Fitting a nanobody to an anti-sigma factor antagonist

How does a binder grip a largely helical surface where leucine, valine and isoleucine lie beside charged arginine and lysine? It must cover the greasy side chains without stranding polar groups away from water. Our target is an anti-sigma factor antagonist from the Terrabacteria group. All structures and binding effects here are computed, not measured, and may be mistaken.

The target sequence is: MELDVRATRENGVCVLELHGEVDVYTSPALKERLVAAIEDGCNDIVVALDGVGFIDSSGLGVLVGGLRRAKERGGAIRLVCTRDNILKIFRITGLDKVFPTFATLEEAKEF

The starting nanobody is: EVQLVESGGGVVQPGGSLRLSCVASRISSSLDLMAWYRQTPGNQRDWLATIVGSDLFFYADSVKGRFTVSRDNAKNTVYLQMNSLRPEDTALYYCRDLLGLYWGQGTLVTVSS

Predicted complex (target, then binder):
Amino acid sequence: MELDVRATRENGVCVLELHGEVDVYTSPALKERLVAAIEDGCNDIVVALDGVGFIDSSGLGVLVGGLRRAKERGGAIRLVCTRDNILKIFRITGLDKVFPTFATLEEAKEF
Amino acid sequence: EVQLVESGGGVVQPGGSLRLSCVASRISSSLDLMAWYRQTPGNQRDWLATIVGSDLFFYADSVKGRFTVSRDNAKNTVYLQMNSLRPEDTALYYCRDLLGLYWGQGTLVTVSS
Repeated sequence: MELDVRATRENGVCVLELHGEVDVYTSPALKERLVAAIEDGCNDIVVALDGVGFIDSSGLGVLVGGLRRAKERGGAIRLVCTRDNILKIFRITGLDKVFPTFATLEEAKEF
Repeated sequence: EVQLVESGGGVVQPGGSLRLSCVASRISSSLDLMAWYRQTPGNQRDWLATIVGSDLFFYADSVKGRFTVSRDNAKNTVYLQMNSLRPEDTALYYCRDLLGLYWGQGTLVTVSS
């Protein structure tokens, strides 16, 4: 199981581009990168999920924990995702009501 | 095993108030993510509110300003305070553990003159 996280900063928004699978094995790495982005002063974060083939409850928990941390600093976490299997997981868990989700990075950055 | 038990439903007149309770036997310590839904006859369950931890709240537009979700960690209980109730709020109300995918059995609220 492997997860690659690529971070960039664009116009005051940090973009975390994920490739691979997010599960109990890889979610600690995602958490580390998300916390690092927030601590580096980036409170508006976009998590790009189009490279993610699978996410479980441990990965969803990391995103929720990151949202709480970002909100404490007046920020937000937004998602980019077009993959139906991943979108279904967010819909089934009700997290689509918590995370604004967009089809493109451009839309997520303008939000 | 997590069990969710809702209570506090009943019959109330329009303009009235009720407080619903949801007691959990166990909540995941890594995720404090709970929500309230309702189901009207002939319809799917509608999302109403989500509470993250004890201090982050999300509300559906249809209930914003009238309903308040809150949490008492010492009692392992999530509440839904419903004010200014309308006949269209008549429904079966559910609490839900969002990451565990657990539902309660529901508590009936009837708003009727």

Numbering runs sequentially along each chain, not by an antibody scheme. Each step mutates the template, our best binder so far.

1. Does Leu99Glu, at a CDR3 residue resting against the target's Leu60, strengthen the binder's hold? No, predicted binding gets much weaker, and no reliable pose emerges. A carboxylate probably pays too much for leaving water beside a leucine.

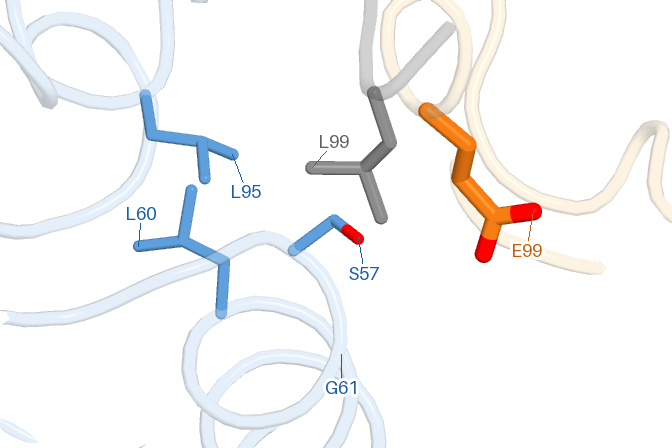
Leu99Glu on the template's pose near the target's Ser57, Leu60, Gly61 and Leu95, with the old side chain gray, the new orange and target residues blue. These views use one predicted model apiece and draw its polar contacts as dashes; the description keeps to bonds found in a majority of the models.

2. Next door, the binder's Leu98 touches the target's Thr93. Would Leu98Ala give us a better binder? No, a far worse one is predicted, with no dependable placement. A lone methyl presumably cannot fill the space leucine occupies.

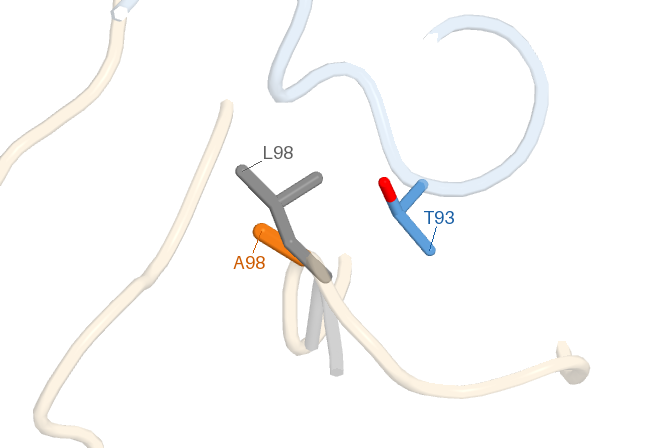
Leu98Ala on the template's pose, beside the target's Thr93.

3. In CDR2, Val52 leans on the target's Arg68. Does Val52Ile lose or gain affinity? It gains predicted affinity and becomes the template. Isoleucine keeps Arg68 and also reaches the target's Val64, so one extra carbon seems to extend the nonpolar contact.

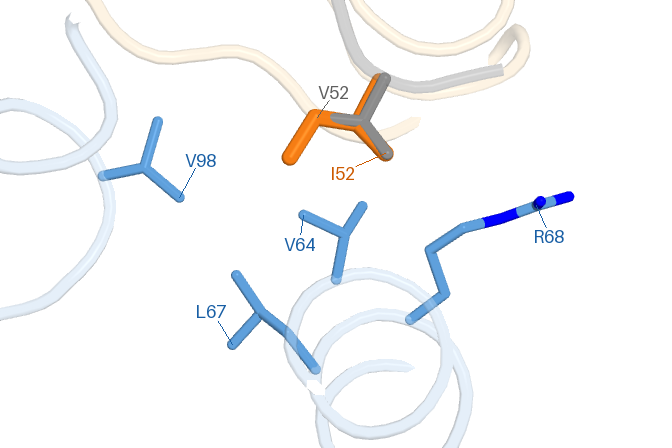
Val52Ile with the target's Val64, Leu67, Arg68 and Val98.

4. Asp32 in CDR1 only grazes the target's Arg68, and Phe57 in CDR2 has no lasting contact. Does Asp32Glu + Phe57Thr enhance affinity? No, predicted affinity is greatly diminished, although Glu32 forms a salt bridge with Arg68. Thr57 stays clear of the target, and the contacts leave the loss unexplained.

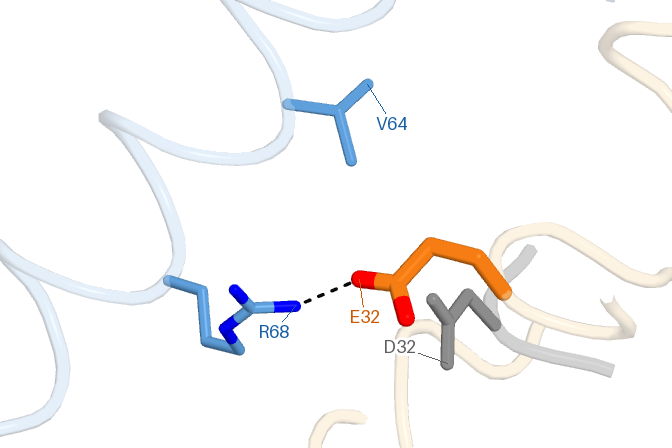
Asp32Glu with the target's Val64 and Arg68.

5. Ile52 covers the target's Val64 and Arg68, while Leu98 meets its Thr93. Does Ile52Val + Leu98Pro tighten the grip? No, modelled binding gets much weaker, and the nanobody docks differently. Val52 touches only Val64, and Pro98 still meets Thr93. Besides undoing step 3, the pair introduces a proline that may distort CDR3.

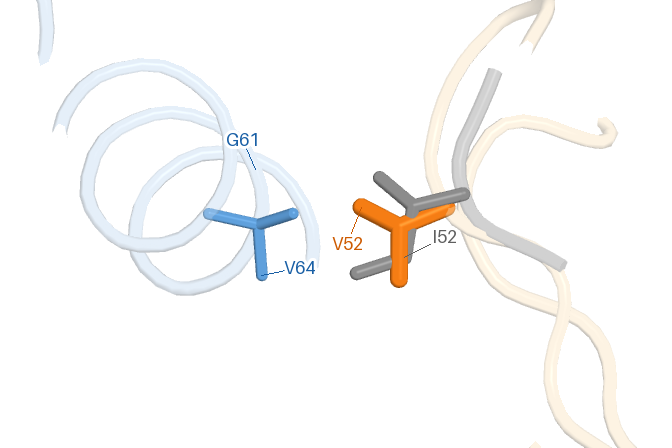
Ile52Val near the target's Gly61 and Val64, with the old binder laid onto the new pose.

6. At the same two positions, would Ile52Leu + Leu98Val make a better binder? No, a worse one is predicted. Both keep their partners, Val98 adds the target's Leu95, and the binder's Arg96 gains a hydrogen bond to the target's Thr93 backbone. But the binder's Leu33 and Leu56 lose the target's Leu95 and Leu67, respectively, suggesting that small shape changes unsettle neighbouring contacts.

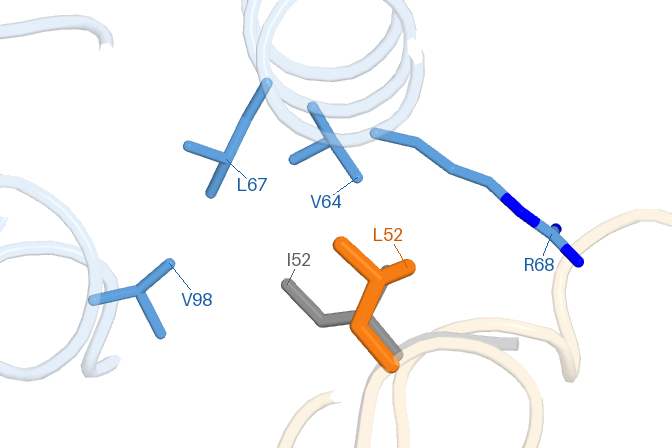
Ile52Leu with the target's Val64, Leu67, Arg68 and Val98.

7. Leu56 in CDR2 lies against the target's Leu67 and Lys71. Does Leu56Tyr lose or gain affinity? It loses heavily in the prediction, and no convincing complex forms. The long, rigid ring may fit poorly where leucine sits.

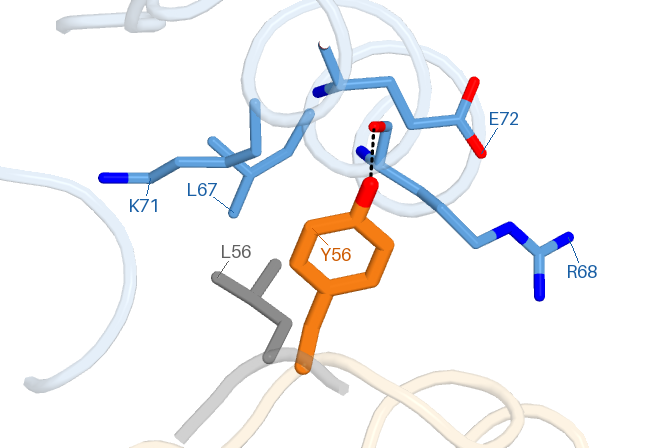
Leu56Tyr with the target's Leu67, Arg68, Lys71 and Glu72.

8. Thr50 in CDR2 contacts the target's Val98, and Leu56 its Leu67 and Lys71. Does Thr50Asp + Leu56Met improve on the template? No, computed affinity is sharply diminished, and the pose is uncertain. A charge against valine is a plausible cause, but the flexible methionine could also contribute.

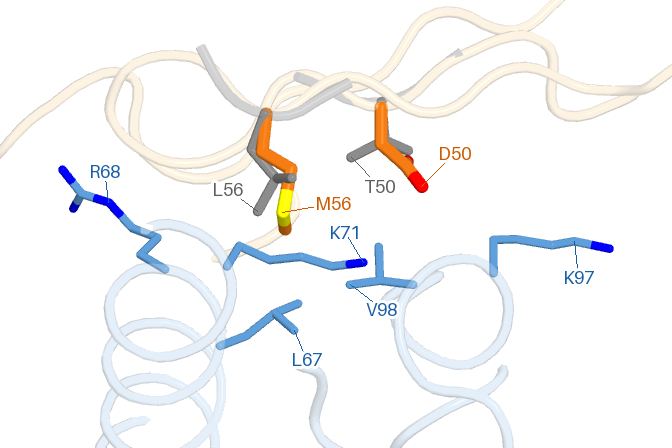
Thr50Asp + Leu56Met on the template's pose, near the target's Leu67, Lys71, Lys97 and Val98.

9. Leu101 in CDR3 rests on the target's Thr93. Does Leu101Gln strengthen the hold? No, predicted binding gets weaker. Glutamine touches the target's Ile92 instead, and its polar amide is probably a poorer cover for this patch.

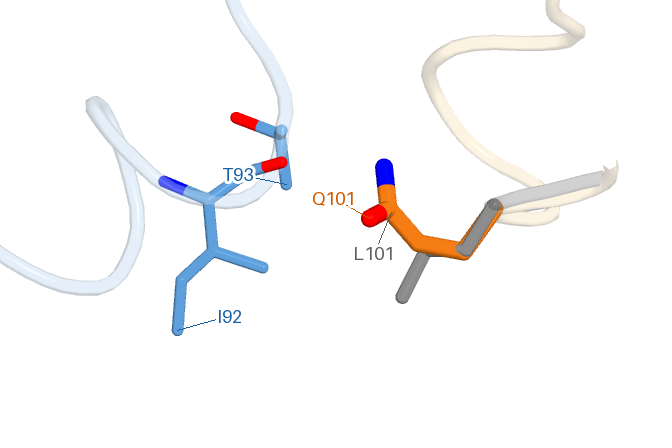
Leu101Gln with the target's Ile92 and Thr93.

10. Leu98 and Leu101 both touch the target's Thr93. Would Leu98Tyr + Leu101Glu give us a better binder? No, a far worse one is expected, with no trustworthy pose. Added bulk, added charge or both could be responsible.

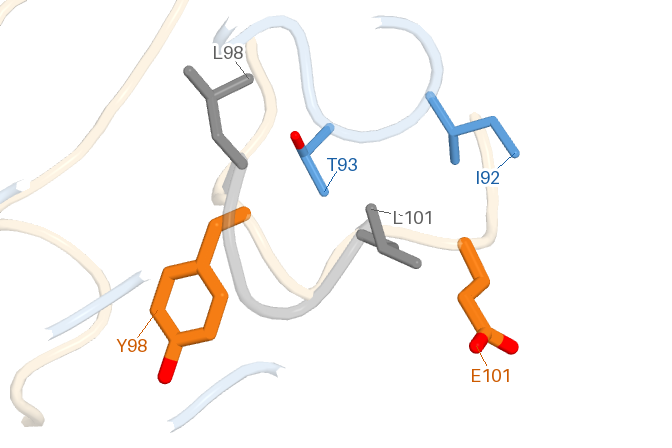
Leu98Tyr + Leu101Glu on the template's pose, beside the target's Ile92 and Thr93.

11. In CDR2, Leu56 meets the target's Leu67 and Lys71, and Phe58 its Val98. Does Leu56Ala + Phe58Tyr lose or gain affinity? It loses a great deal of predicted affinity and cannot be placed reliably. Alanine may leave a gap, or tyrosine may bury a hydroxyl; this step cannot separate the two.

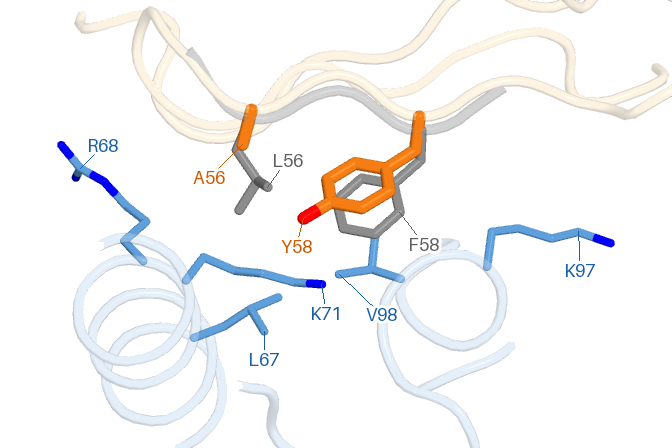
Leu56Ala + Phe58Tyr on the template's pose, near the target's Leu67, Lys71, Lys97 and Val98.

12. Ile52 touches the target's Val64 and Arg68, and Leu98 its Thr93. Does Ile52Glu + Leu98Asp enhance affinity? No, modelled affinity falls steeply, with no settled pose. Even with an arginine nearby, two acids probably cannot replace the lost nonpolar surface.

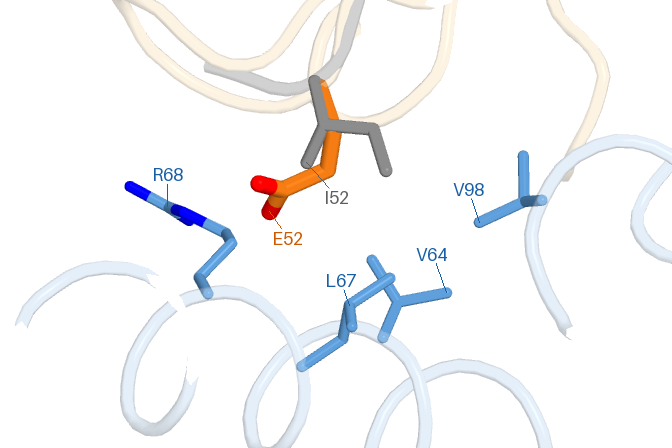
Ile52Glu on the template's pose, near the target's Val64, Leu67, Arg68 and Val98.

13. Does Leu98Val alone, again opposite the target's Thr93, strengthen the hold? No, predicted binding gets weaker, though valine keeps Thr93 and adds the target's Leu95. The contacts do not explain this; perhaps leucine's shape suits the loop better. This mutation could by itself account for the loss in step 6.

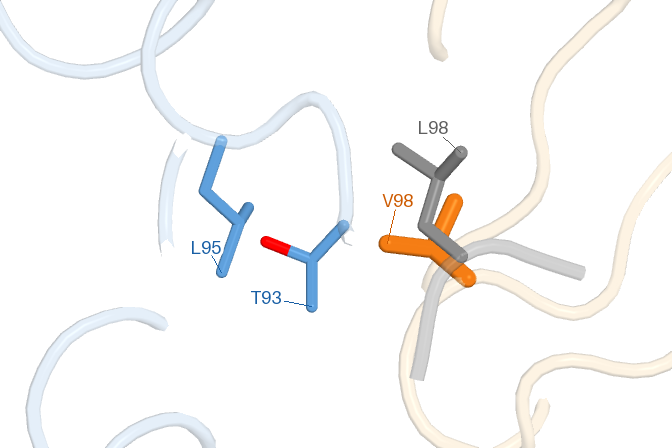
Leu98Val with the target's Thr93 and Leu95.

14. Gly53 in CDR2 brushes the target's Arg68, and Arg96 in CDR3 hydrogen-bonds to the backbone of its Ile92. Would Gly53Gln + Arg96Asn make a better binder? No, a much worse one is predicted, without a credible pose. Asparagine may be too short to reach that backbone, and replacing glycine may strain CDR2.

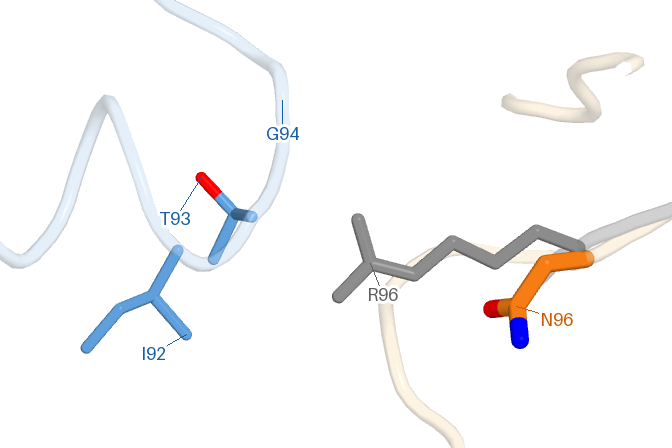
Arg96Asn on the template's pose, near the target's Ile92, Thr93 and Gly94.

15. In CDR1, Asp32 skims the target's Arg68 and Leu33 contacts its Leu95. Does Asp32Glu + Leu33Ala lose or gain affinity? It gains greatly in the prediction, and both mutations enter the template. Glu32 lies against the target's Val64, which Ala33 only grazes. The binder's Arg96 adds a hydrogen bond to the target's Thr93 backbone, and its Leu99 reaches the target's Gly61. Shedding bulk may let the surfaces settle closer, but neither mutation is tested alone, and Asp32Glu also belongs to the losing pair in step 4.

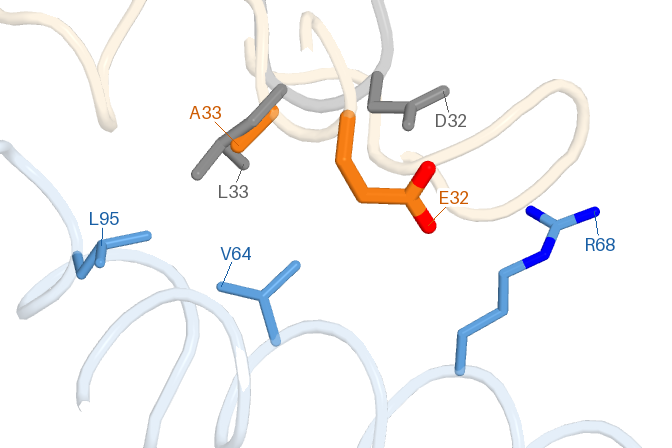
Asp32Glu + Leu33Ala with the target's Val64, Arg68 and Leu95.

16. Phe58 sits against the target's Val98. Does Phe58Leu show enhanced affinity over the template? No, predicted affinity is greatly diminished. Leucine still touches Val98, but the binder's Thr50 no longer does, so the broad ring may hold this cluster together.

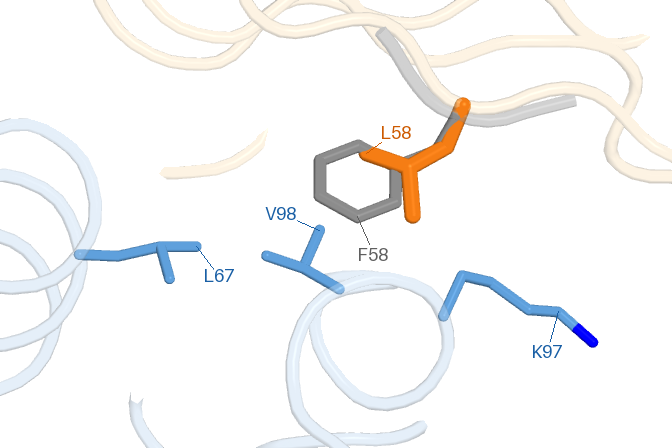
Phe58Leu with the target's Leu67, Lys97 and Val98.

17. Arg96 hydrogen-bonds to the target's backbone at Ile92 and Thr93. Does Arg96Leu strengthen the hold? No, computed binding gets much weaker. Leucine hardly reaches either residue, and the binder's Thr50 loses the target's Val98. The binder's Leu56 picks up the target's Arg68, and its Leu98 the target's Thr93 and Leu95, but these contacts apparently cannot replace the hydrogen bonds.

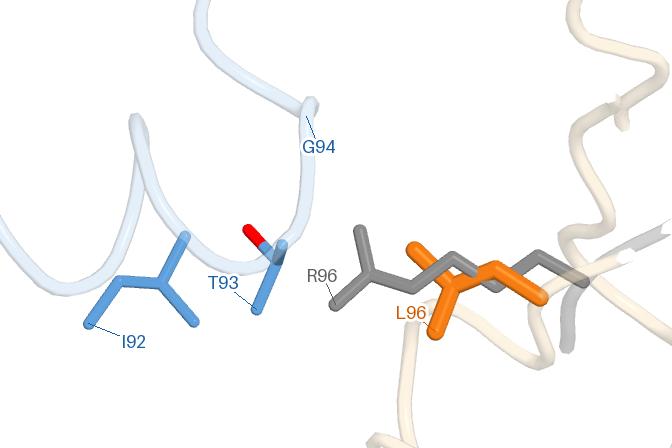
Arg96Leu with the target's Ile92, Thr93 and Gly94.

The best design overall comes from step 15 and carries Asp32Glu + Leu33Ala + Val52Ile. It is predicted to bind far better than the start, with a confidently modelled interface.

Its sequence is: EVQLVESGGGVVQPGGSLRLSCVASRISSSLEAMAWYRQTPGNQRDWLATIIGSDLFFYADSVKGRFTVSRDNAKNTVYLQMNSLRPEDTALYYCRDLLGLYWGQGTLVTVSS

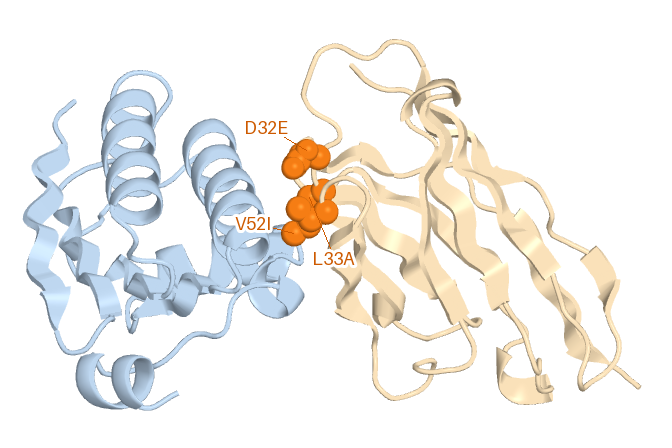
The final complex, with the target pale blue, the binder pale orange and side chains that differ from the start as orange spheres.

So what does this target want? The predictions favor closely fitted nonpolar side chains around a polar anchor, the binder's Arg96, which bonds to the target's backbone at Ile92 and Thr93. In CDR2 they favor Ile52 over the target's Val64 and Val98, Leu56 against its Leu67 and Lys71, and aromatic Phe58 with Thr50 at its Val98. The framework's Trp47 meets the target's Lys97 but is untested.

In CDR3 they favor Leu99 against the target's Leu60 and Gly61, and Leu101 at its Thr93. Leucine also beats every alternative tried at binder position 98, although it makes no steady contact in the final model. In CDR1 they favor Glu32, by the target's Val64, together with a small Ala33.

The predictions weigh against putting acids at the nonpolar contacts, resizing the leucines at 56 and 98, and giving up Phe58 or Arg96. Nor is an added contact enough: even a new salt bridge can accompany weaker predicted binding.